# A minibinder for the helical face of a shikimate kinase

The binder covered a surface formed by two helices of a Cellvibrionaceae shikimate kinase, one from early in the chain and one near the C-terminus, together with the residues just beyond each. The later helix presented a row of acidic side chains interspersed with nonpolar and aromatic ones, and the earlier helix added a lysine and a histidine alongside. The starting design, a 79-residue minibinder, laid its second and third helices across this surface.

Target sequence: MSECYKNSLILVGMPGAGKSTIGLLLAKHLAKDFVDTDLLIQLRAGKTLDDILREQGYLKLRALEEEVLLATDYPNHVIATGGSAVYSDKGMQHLKQFGPVVFLDVTQAELEQRIHNMETRGIAKHPSQSFSDLFLERRDLYMRYADVIIDGNHKTLDQLADEIIYWEAENYAAMDA

Starting binder sequence: MADILALYRASRTKKEFFRAIFRLIEALPEEAPSEREKEISRDYLYRILRLRRAAPSREAFEREARRAYGDYRAALRAQ

Computed backbone of the complex, before any changes:
């Protein structure tokens, strides 16, 4: 089971990219379990991400995130990661043992349209950093870890899910060949 | 809806079969008469993909695919 189970999918992308929503749909269609690592952070801390951020700062939030990522052992899952997971190289290398990384690539303009209450979302960034600066910084990191980049703009949830599952099916069939 | 068993029998590999099923999924926005029917059809086709991965034999796949088709038809009637 352990050494042959690269059968999970890891979703990365900015807040607002739709990782949890798409992840649940993928898990349904692929008959996999689902985990949202942001929820695991909240469980570990006993607090919301926003509370952690306000009370302890973004670096502490990222440190808790790294601990959660390293503790994860989730074969046959769709794993929705937090937007800042990619700051932890150790965490990302650990997750990649379970399967490929899918980057849901959504433009800054589209993300800004989707996110209504940015200041209460628990986005782990320096308070003085603009969303634009954050987007550029993180996009480079998502690109670094991605095994596949999926354009998340101007598509329905079904279209996005179908595209990801098609890629996964091609990867699966190649392994079975 | 295309004849899944005919597609299965015509396909030489899992990859060929998966590609055939994804062509059907891709066509749903243009061919299905309603959003509800698109969803029922999508669920059926994804079930077929899962069955192709899991079935231990040709006979098992064909049996389960026939059951999936029956369930699909029943769901269409219930809408």
């Amino acid at each position: 089971m352990s050494e042959c189970y690269k059968n999970s999918l890891i979703l990365v992308g900015m807040p607002g990219a739709g990782k949890s929503t798409i992840g649940l749909l993928l898990a349904k269609h692929l008959a996999k379990d689902f985990v949202d690592t942001d929820l695991l952070i909240q469980l570990r801390a006993g607090k919301t991400l926003d509370d952690i951020l306000r009370e302890q700062g973004y670096l502490k939030l990222r440190a808790l995130e790294e601990e959660v990522l390293l503790a994860t052992d989730y074969p046959n899952h769709v794993i929705a990661t937090g937007g800042s997971a990619v700051y932890s190289d150790k965490g990302m290398q650990h997750l990649k043992q379970f399967g490929p990384v899918v980057f849901l690539d959504v433009t800054q303009a589209e993300l800004e349209q989707r996110i209504h209450n940015m200041e209460t979302r628990g986005i782990a960034k320096h308070p003085s950093q603009s969303f634009s600066d954050l987007f550029l910084e993180r996009r480079d990191l998502y690109m670094r870890y991605a095994d596949v980049i999926i354009d998340g703009n101007h598509k329905t949830l079904d279209q996005l899910a179908d595209e990801i599952i098609y890629w996964e099916a091609e990867n699966y069939a190649a392994m079975d060949a | 809806m295309a004849d899944i068993l005919a597609l299965y029998r015509a396909s030489r590999t899992k990859k060929e079969f998966f590609r055939a099923i994804f062509r059907l999924i891709e066509a749903l926005p243009e061919e299905a008469p309603s959003e509800r029917e698109k969803e029922i059809s999508r669920d059926y086709l994804y079930r077929i993909l899962r069955l192709r991965r899991a079935a231990p034999s040709r006979e098992a796949f064909e049996r389960e695919a026939r059951r999936a088709y029956g369930d699909y038809r029943a769901a269409l009637r219930a809408q």

All structures and binding outcomes described here came from a model's predictions, and none was measured. Each mutant carried a single mutation and was compared with the template, meaning the best design up to that point.

## The pocket between the target's helices

With glycine in place of the binder's Tyr46, predicted binding was far weaker. The tyrosine, on the third helix, had rested against the target's His29 and Ile165 and made a hydrogen bond to its Asp162, so it spanned both target helices. The mutant could not be placed on the target with confidence. Glycine removes the whole side chain and tends to loosen a helix, and either effect could have contributed.

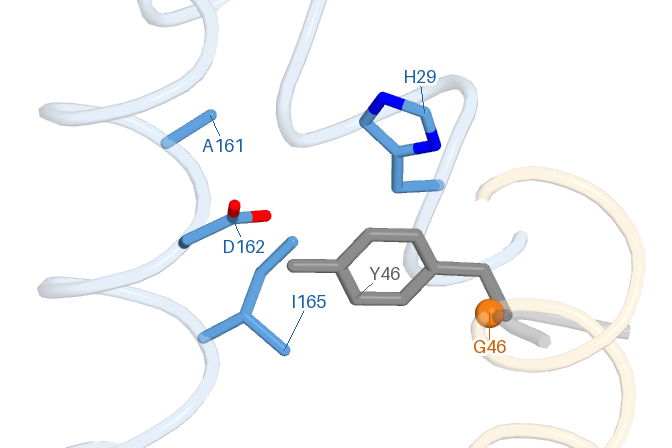
Glycine in place of binder Tyr46, with the old side chain in gray, the new residue in orange, and target His29, Asp162 and Ile165 in blue. These views use one predicted model apiece and draw its polar contacts as dashes; the text goes by what most predictions agree on, which may be fewer bonds.

Phenylalanine in place of Tyr46 scored about level with the template. Its ring kept the contacts with target His29 and Ile165, although without a hydroxyl it could not hydrogen bond to Asp162. Elsewhere, binder Arg19 came to lie against target Tyr166, and binder Ile25 lost touch with Asp162. The hydroxyl therefore seemed dispensable, and the template kept its tyrosine.

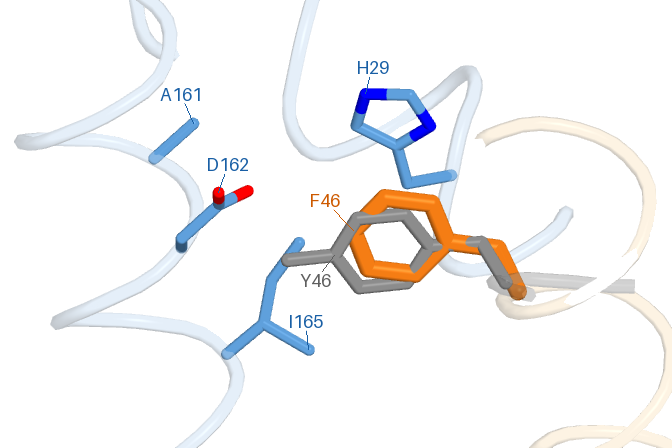
Phenylalanine in place of binder Tyr46, shown with target His29, Asp162 and Ile165.

Leucine in place of Tyr46 made the binder much less likely to bind, by the model. No reliable arrangement of the two chains emerged. Leucine is hydrophobic and well suited to helices, so the result suggested that the site needed the reach and flat face of an aromatic ring to meet both His29 and Ile165 of the target.

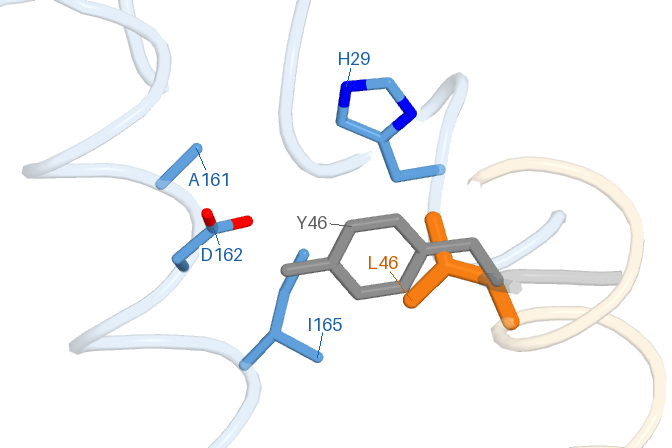
Leucine in place of binder Tyr46, shown with target His29, Asp162 and Ile165.

## Along the acidic helix

Alanine in place of the binder's Arg53 was computed to be strongly unfavorable. This third-helix arginine had formed a salt bridge with target Glu168 and lain against Tyr172. A methyl group could supply neither the charge nor the reach, which probably explains why the model no longer settled on a bound position.

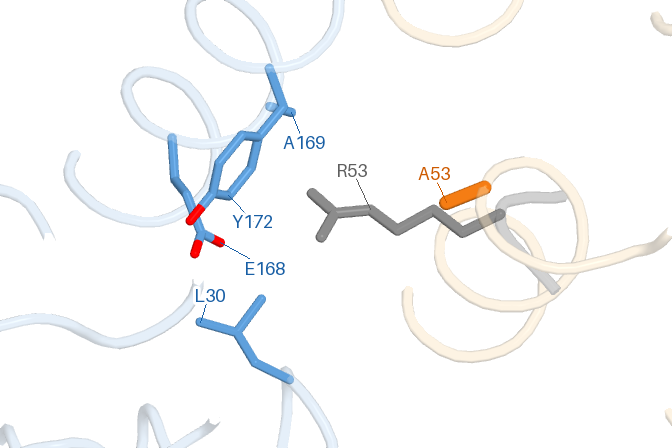
Alanine in place of binder Arg53, shown with target Glu168, Ala169 and Tyr172.

The modelled interaction got weaker with lysine in place of Ile25, on the binder's second helix. Isoleucine had only leaned on target Asp162, whereas lysine formed a salt bridge with it, and binder Arg19 picked up a contact with Tyr166. However, binder Phe18 left target Tyr172, Phe22 left Ala169, and the salt bridge from binder Asp43 to target Lys28 disappeared. The new charge pair apparently did not repay these losses across the rest of the interface.

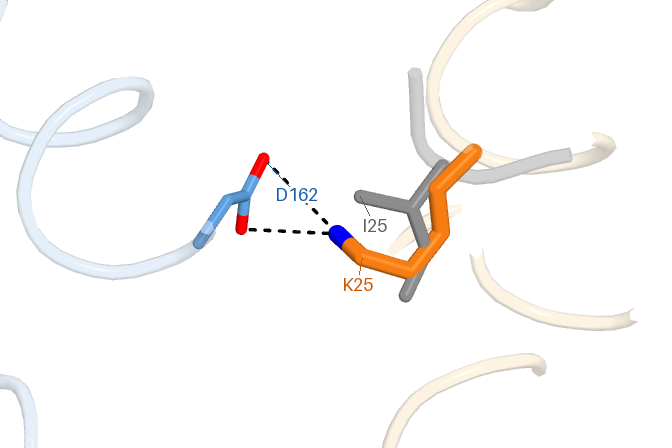
Lysine in place of binder Ile25, shown with target Asp162.

A mutant with asparagine in place of Arg19, also on the second helix, scored below the template. The arginine's salt bridge to target Glu170 gave way to glancing contact with Tyr166 and Glu170, and binder Ile25 no longer met Asp162. Asparagine was presumably too short, as well as uncharged, to hold the glutamate.

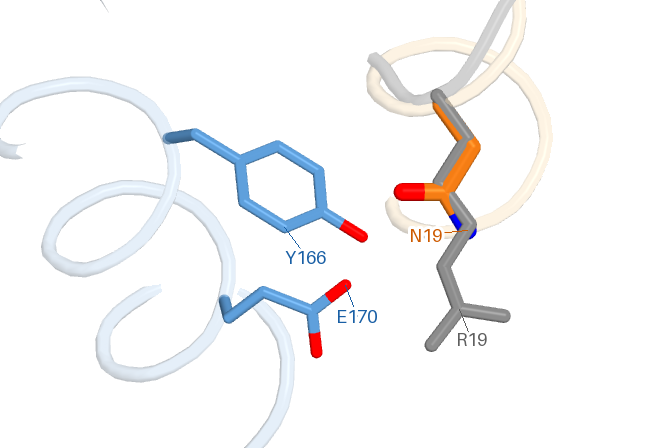
Asparagine in place of binder Arg19, shown with target Tyr166 and Glu170.

Tyrosine in place of the binder's Arg53 left predicted binding much weaker. The position of the binder became uncertain, so no new contacts could be trusted. A ring might in principle have packed against target Tyr172, but it could not reproduce the salt bridge to Glu168. Together with the alanine mutant, this suggested that bulk was no substitute for a positive charge here.

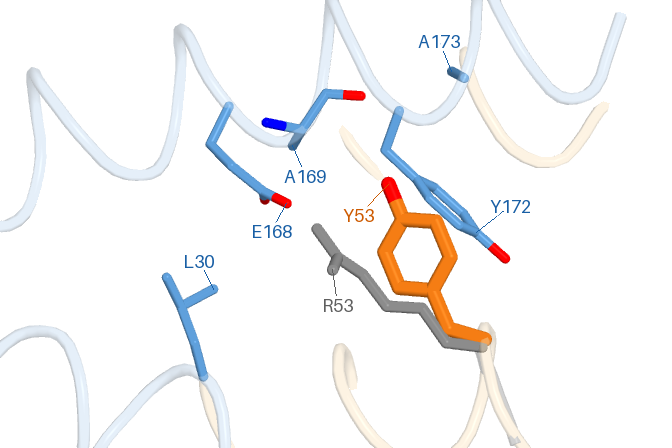
Tyrosine in place of binder Arg53, with the mutant overlaid on the template's pose, shown with target Glu168, Ala169 and Tyr172.

## Around the center of the interface

Glutamate in place of the binder's Arg42 scored far below the template. From the third helix, the arginine had packed against target His29 and Asp158 while forming salt bridges with Asp158 and Asp162. Reversing its charge would have put a carboxylate beside both aspartates, and the likely repulsion was consistent with the lack of a dependable complex.

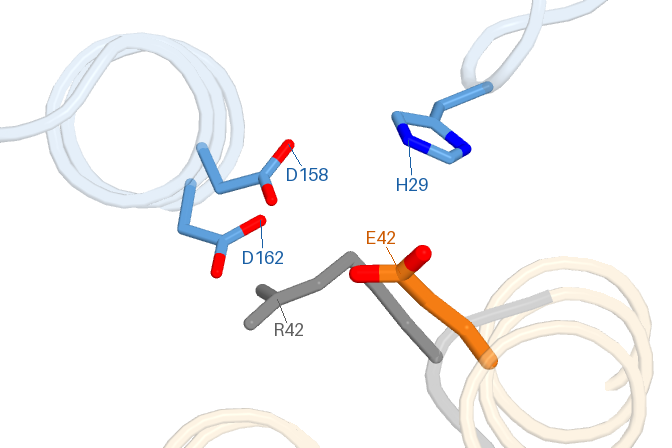
Glutamate in place of binder Arg42, shown with target His29, Asp158 and Asp162.

With tyrosine in place of Arg50, further along the same binder helix, the modelled interaction became far weaker. The arginine had donated a hydrogen bond to the backbone of target His29 and lain over Leu30 and Ala31, where the earlier helix ends. Exposed backbone carbonyls at the end of a helix are good partners for a flexible, positively charged donor. A stiff ring probably could not take up that geometry, and the model offered no convincing placement for the mutant.

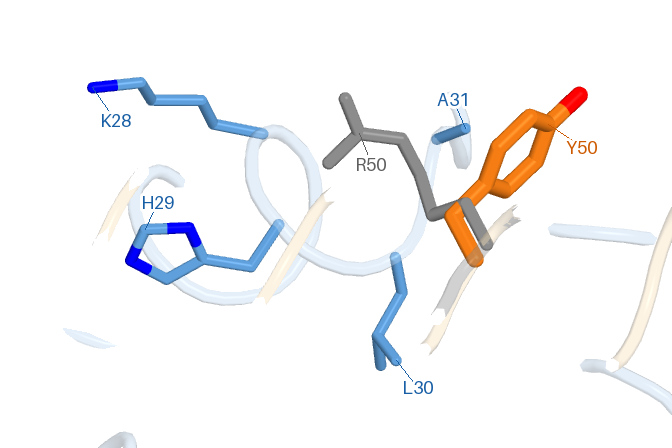
Tyrosine in place of binder Arg50, shown with target His29, Leu30 and Ala31.

Tryptophan in place of the binder's Phe22 was computed to be highly unfavorable. The phenylalanine, on the second helix, had sat on a nonpolar patch made by target Ile165, Tyr166 and Ala169. Tryptophan kept the aromatic character, yet the binding mode became uncertain. The larger ring system may have been too big for the available space.

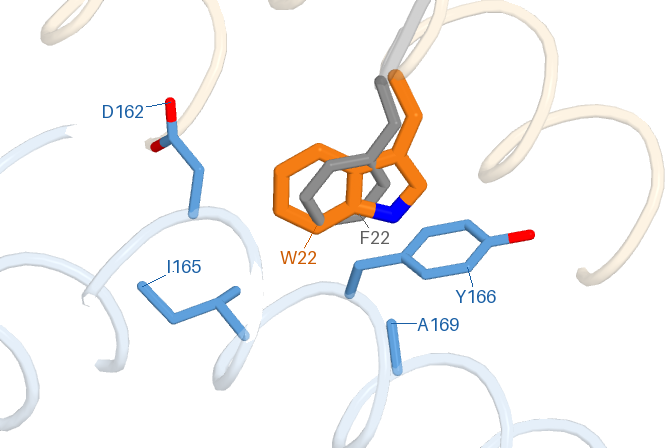
Tryptophan in place of binder Phe22, shown with target Ile165, Tyr166 and Ala169.

Valine in place of the binder's Tyr46 gave far weaker predicted binding. The model again found no arrangement it could support. Short and branched near the backbone, valine was unlikely to bridge target His29 and Ile165 as the ring had. Of the replacements tried here, only phenylalanine had matched tyrosine, which reinforced the case for an aromatic side chain.

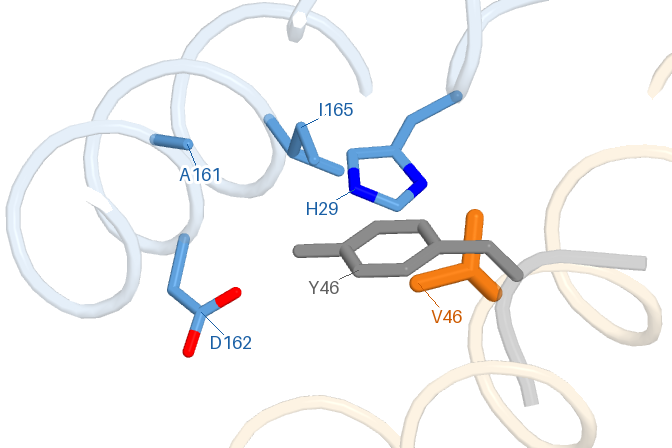
Valine in place of binder Tyr46, shown with target His29, Asp162 and Ile165.

By the model, a binder with glutamine in place of Arg42 was far less likely to bind. Glutamine can donate hydrogen bonds and would not repel target Asp158 and Asp162, but it cannot form salt bridges with them, and this mutant also lacked a well-defined docking position. Repulsion was thus probably only part of the glutamate result, since the site seemed to need arginine's charge or length.

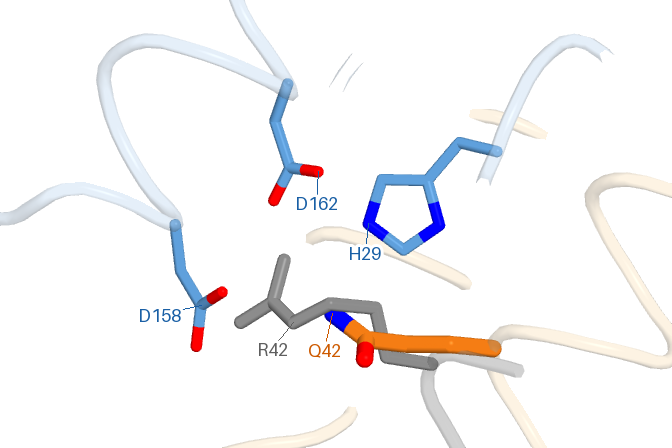
Glutamine in place of binder Arg42, shown with target His29, Asp158 and Asp162.

## Near the target's C-terminal tail

Leucine in place of the binder's Arg52 made the modelled interaction stronger. This third-helix arginine had made no consistent contact with the target, and the leucine only grazed Met175. More changed around it: binder Lys14 and Phe18 both packed against Met175, and Lys15 gained a hydrogen bond to the backbone of target Glu170. In exchange, Lys14 lost its salt bridge to target Asp176, Phe18 left Tyr172, and Phe22 left Ala169.

Leucine's own contact seemed too slight to account for the gain. It may instead have provided nonpolar surroundings in which the target's methionine could settle against the binder. This mutant became the template.

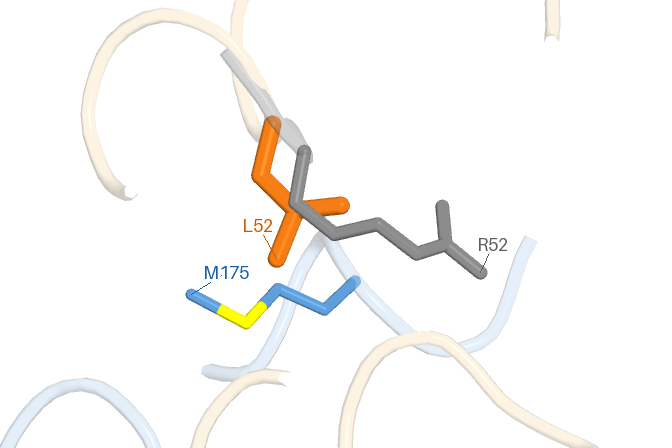
Leucine in place of binder Arg52, shown with target Met175.

Arginine in place of Lys14, on the binder's second helix, left predicted binding essentially unchanged. Like the lysine, it packed against target Met175, and it added a hydrogen bond to that residue's backbone and a contact with Asp176. These additions brought no clear benefit, perhaps because exposed polar contacts with a chain end compete with water. Lysine was retained.

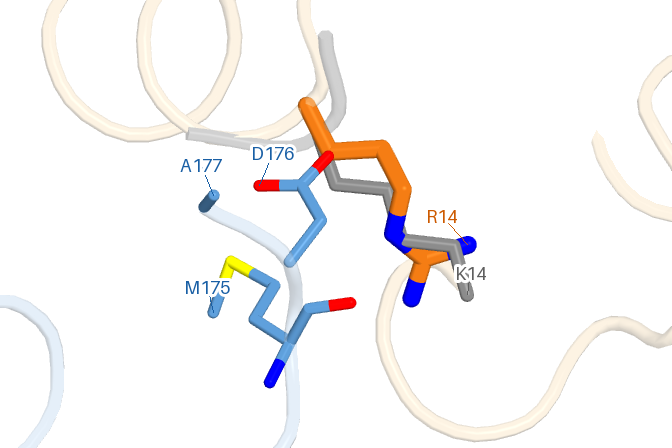
Arginine in place of binder Lys14, shown with target Met175 and Asp176.

Glutamate in place of the binder's Leu52 scored well below the template, a large drop. It made no lasting contact with the target, and the binder shifted position. Binder Lys14 and Phe18 lost Met175, and Lys15 lost its hydrogen bond to the backbone of Glu170, undoing the gains that had come with leucine. Both charged residues seen at this position had fared worse than leucine, supporting a nonpolar preference, and glutamate may also have been repelled by the acidic target surface.

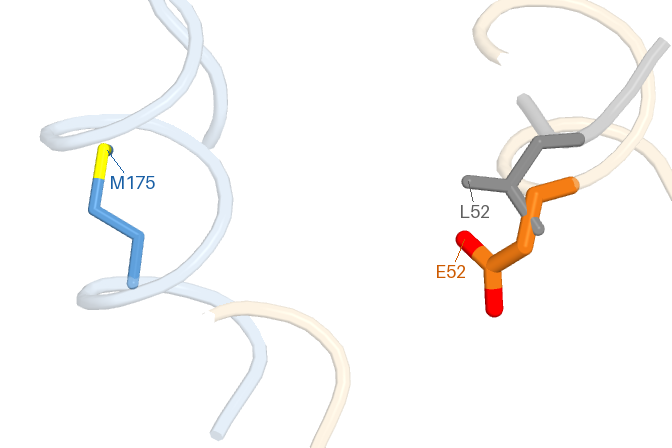
Glutamate in place of binder Leu52, shown with target Met175.

## The two ends of the acidic helix

Predicted binding became much weaker with leucine in place of the binder's Arg53. In this template the arginine still paired with target Glu168, though it also sat near the like charge of Lys32. Leucine would have relieved that repulsion, but it gave up the salt bridge, and no trustworthy complex was obtained. As with alanine and tyrosine, losing the charge pair was the likeliest cause.

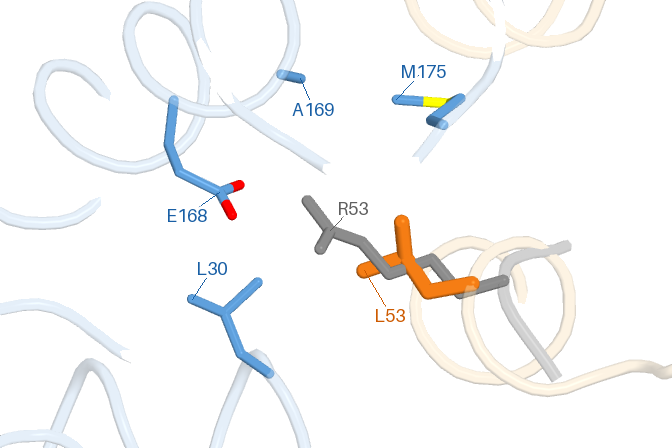
Leucine in place of binder Arg53, shown with target Leu30, Glu168 and Ala169.

Arginine in place of Pro29, at the end of the binder's second helix, was computed to be favorable. Proline had not engaged the target in any steady way, whereas arginine packed against Gln159 and formed a salt bridge with Asp162. Lysine at binder position 25 had reached the same aspartate at the expense of other contacts, but this mutation came with no such losses, which plausibly explains the difference. It was carried forward.

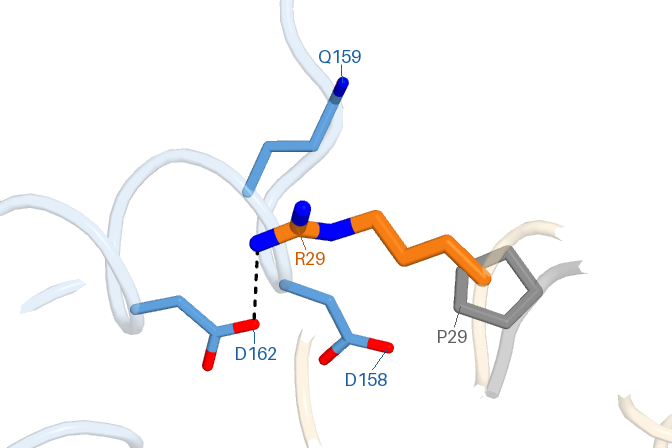
Arginine in place of binder Pro29, shown with target Asp158, Gln159 and Asp162.

## What the surface asked of a binder

The best design combined leucine in place of Arg52 with arginine in place of Pro29. It scored far above the starting design, and the model was confident of its interface.

Final binder sequence: MADILALYRASRTKKEFFRAIFRLIEALREEAPSEREKEISRDYLYRILRLLRAAPSREAFEREARRAYGDYRAALRAQ

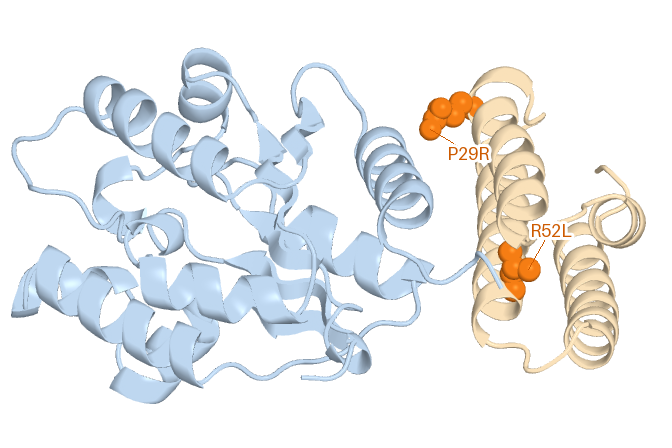
The whole final complex, with the target in pale blue, the binder in pale orange, and the side chains that differ from the start as orange spheres.

The predictions favored long, positively charged side chains facing the target's acidic helix. Binder Arg42 paired with Asp158 and Asp162, Arg29 with Asp162, Arg53 with Glu168, and Arg19 with Glu170, while Arg50 held the backbone of target His29. Every replacement tried at binder positions 42, 50 and 53 carried a large predicted cost.

Among the nonpolar contacts, the model favored tyrosine or phenylalanine at binder position 46, against target His29 and Ile165. It preferred phenylalanine to tryptophan at position 22, beside target Tyr166, and leucine at position 52, near Met175, where lysine or arginine served about equally at position 14. Binder Phe18, Lys15 and Asp43 also contacted the target, but their importance was not tested.

The predictions argued against neutralizing the interface arginines, placing glutamate at binder position 42 or 52, using a nonaromatic residue at 46, and adding a salt bridge at the expense of existing contacts. The changes they favored came at positions that had made no steady contact with the target, and left the central arginines and aromatic rings in place.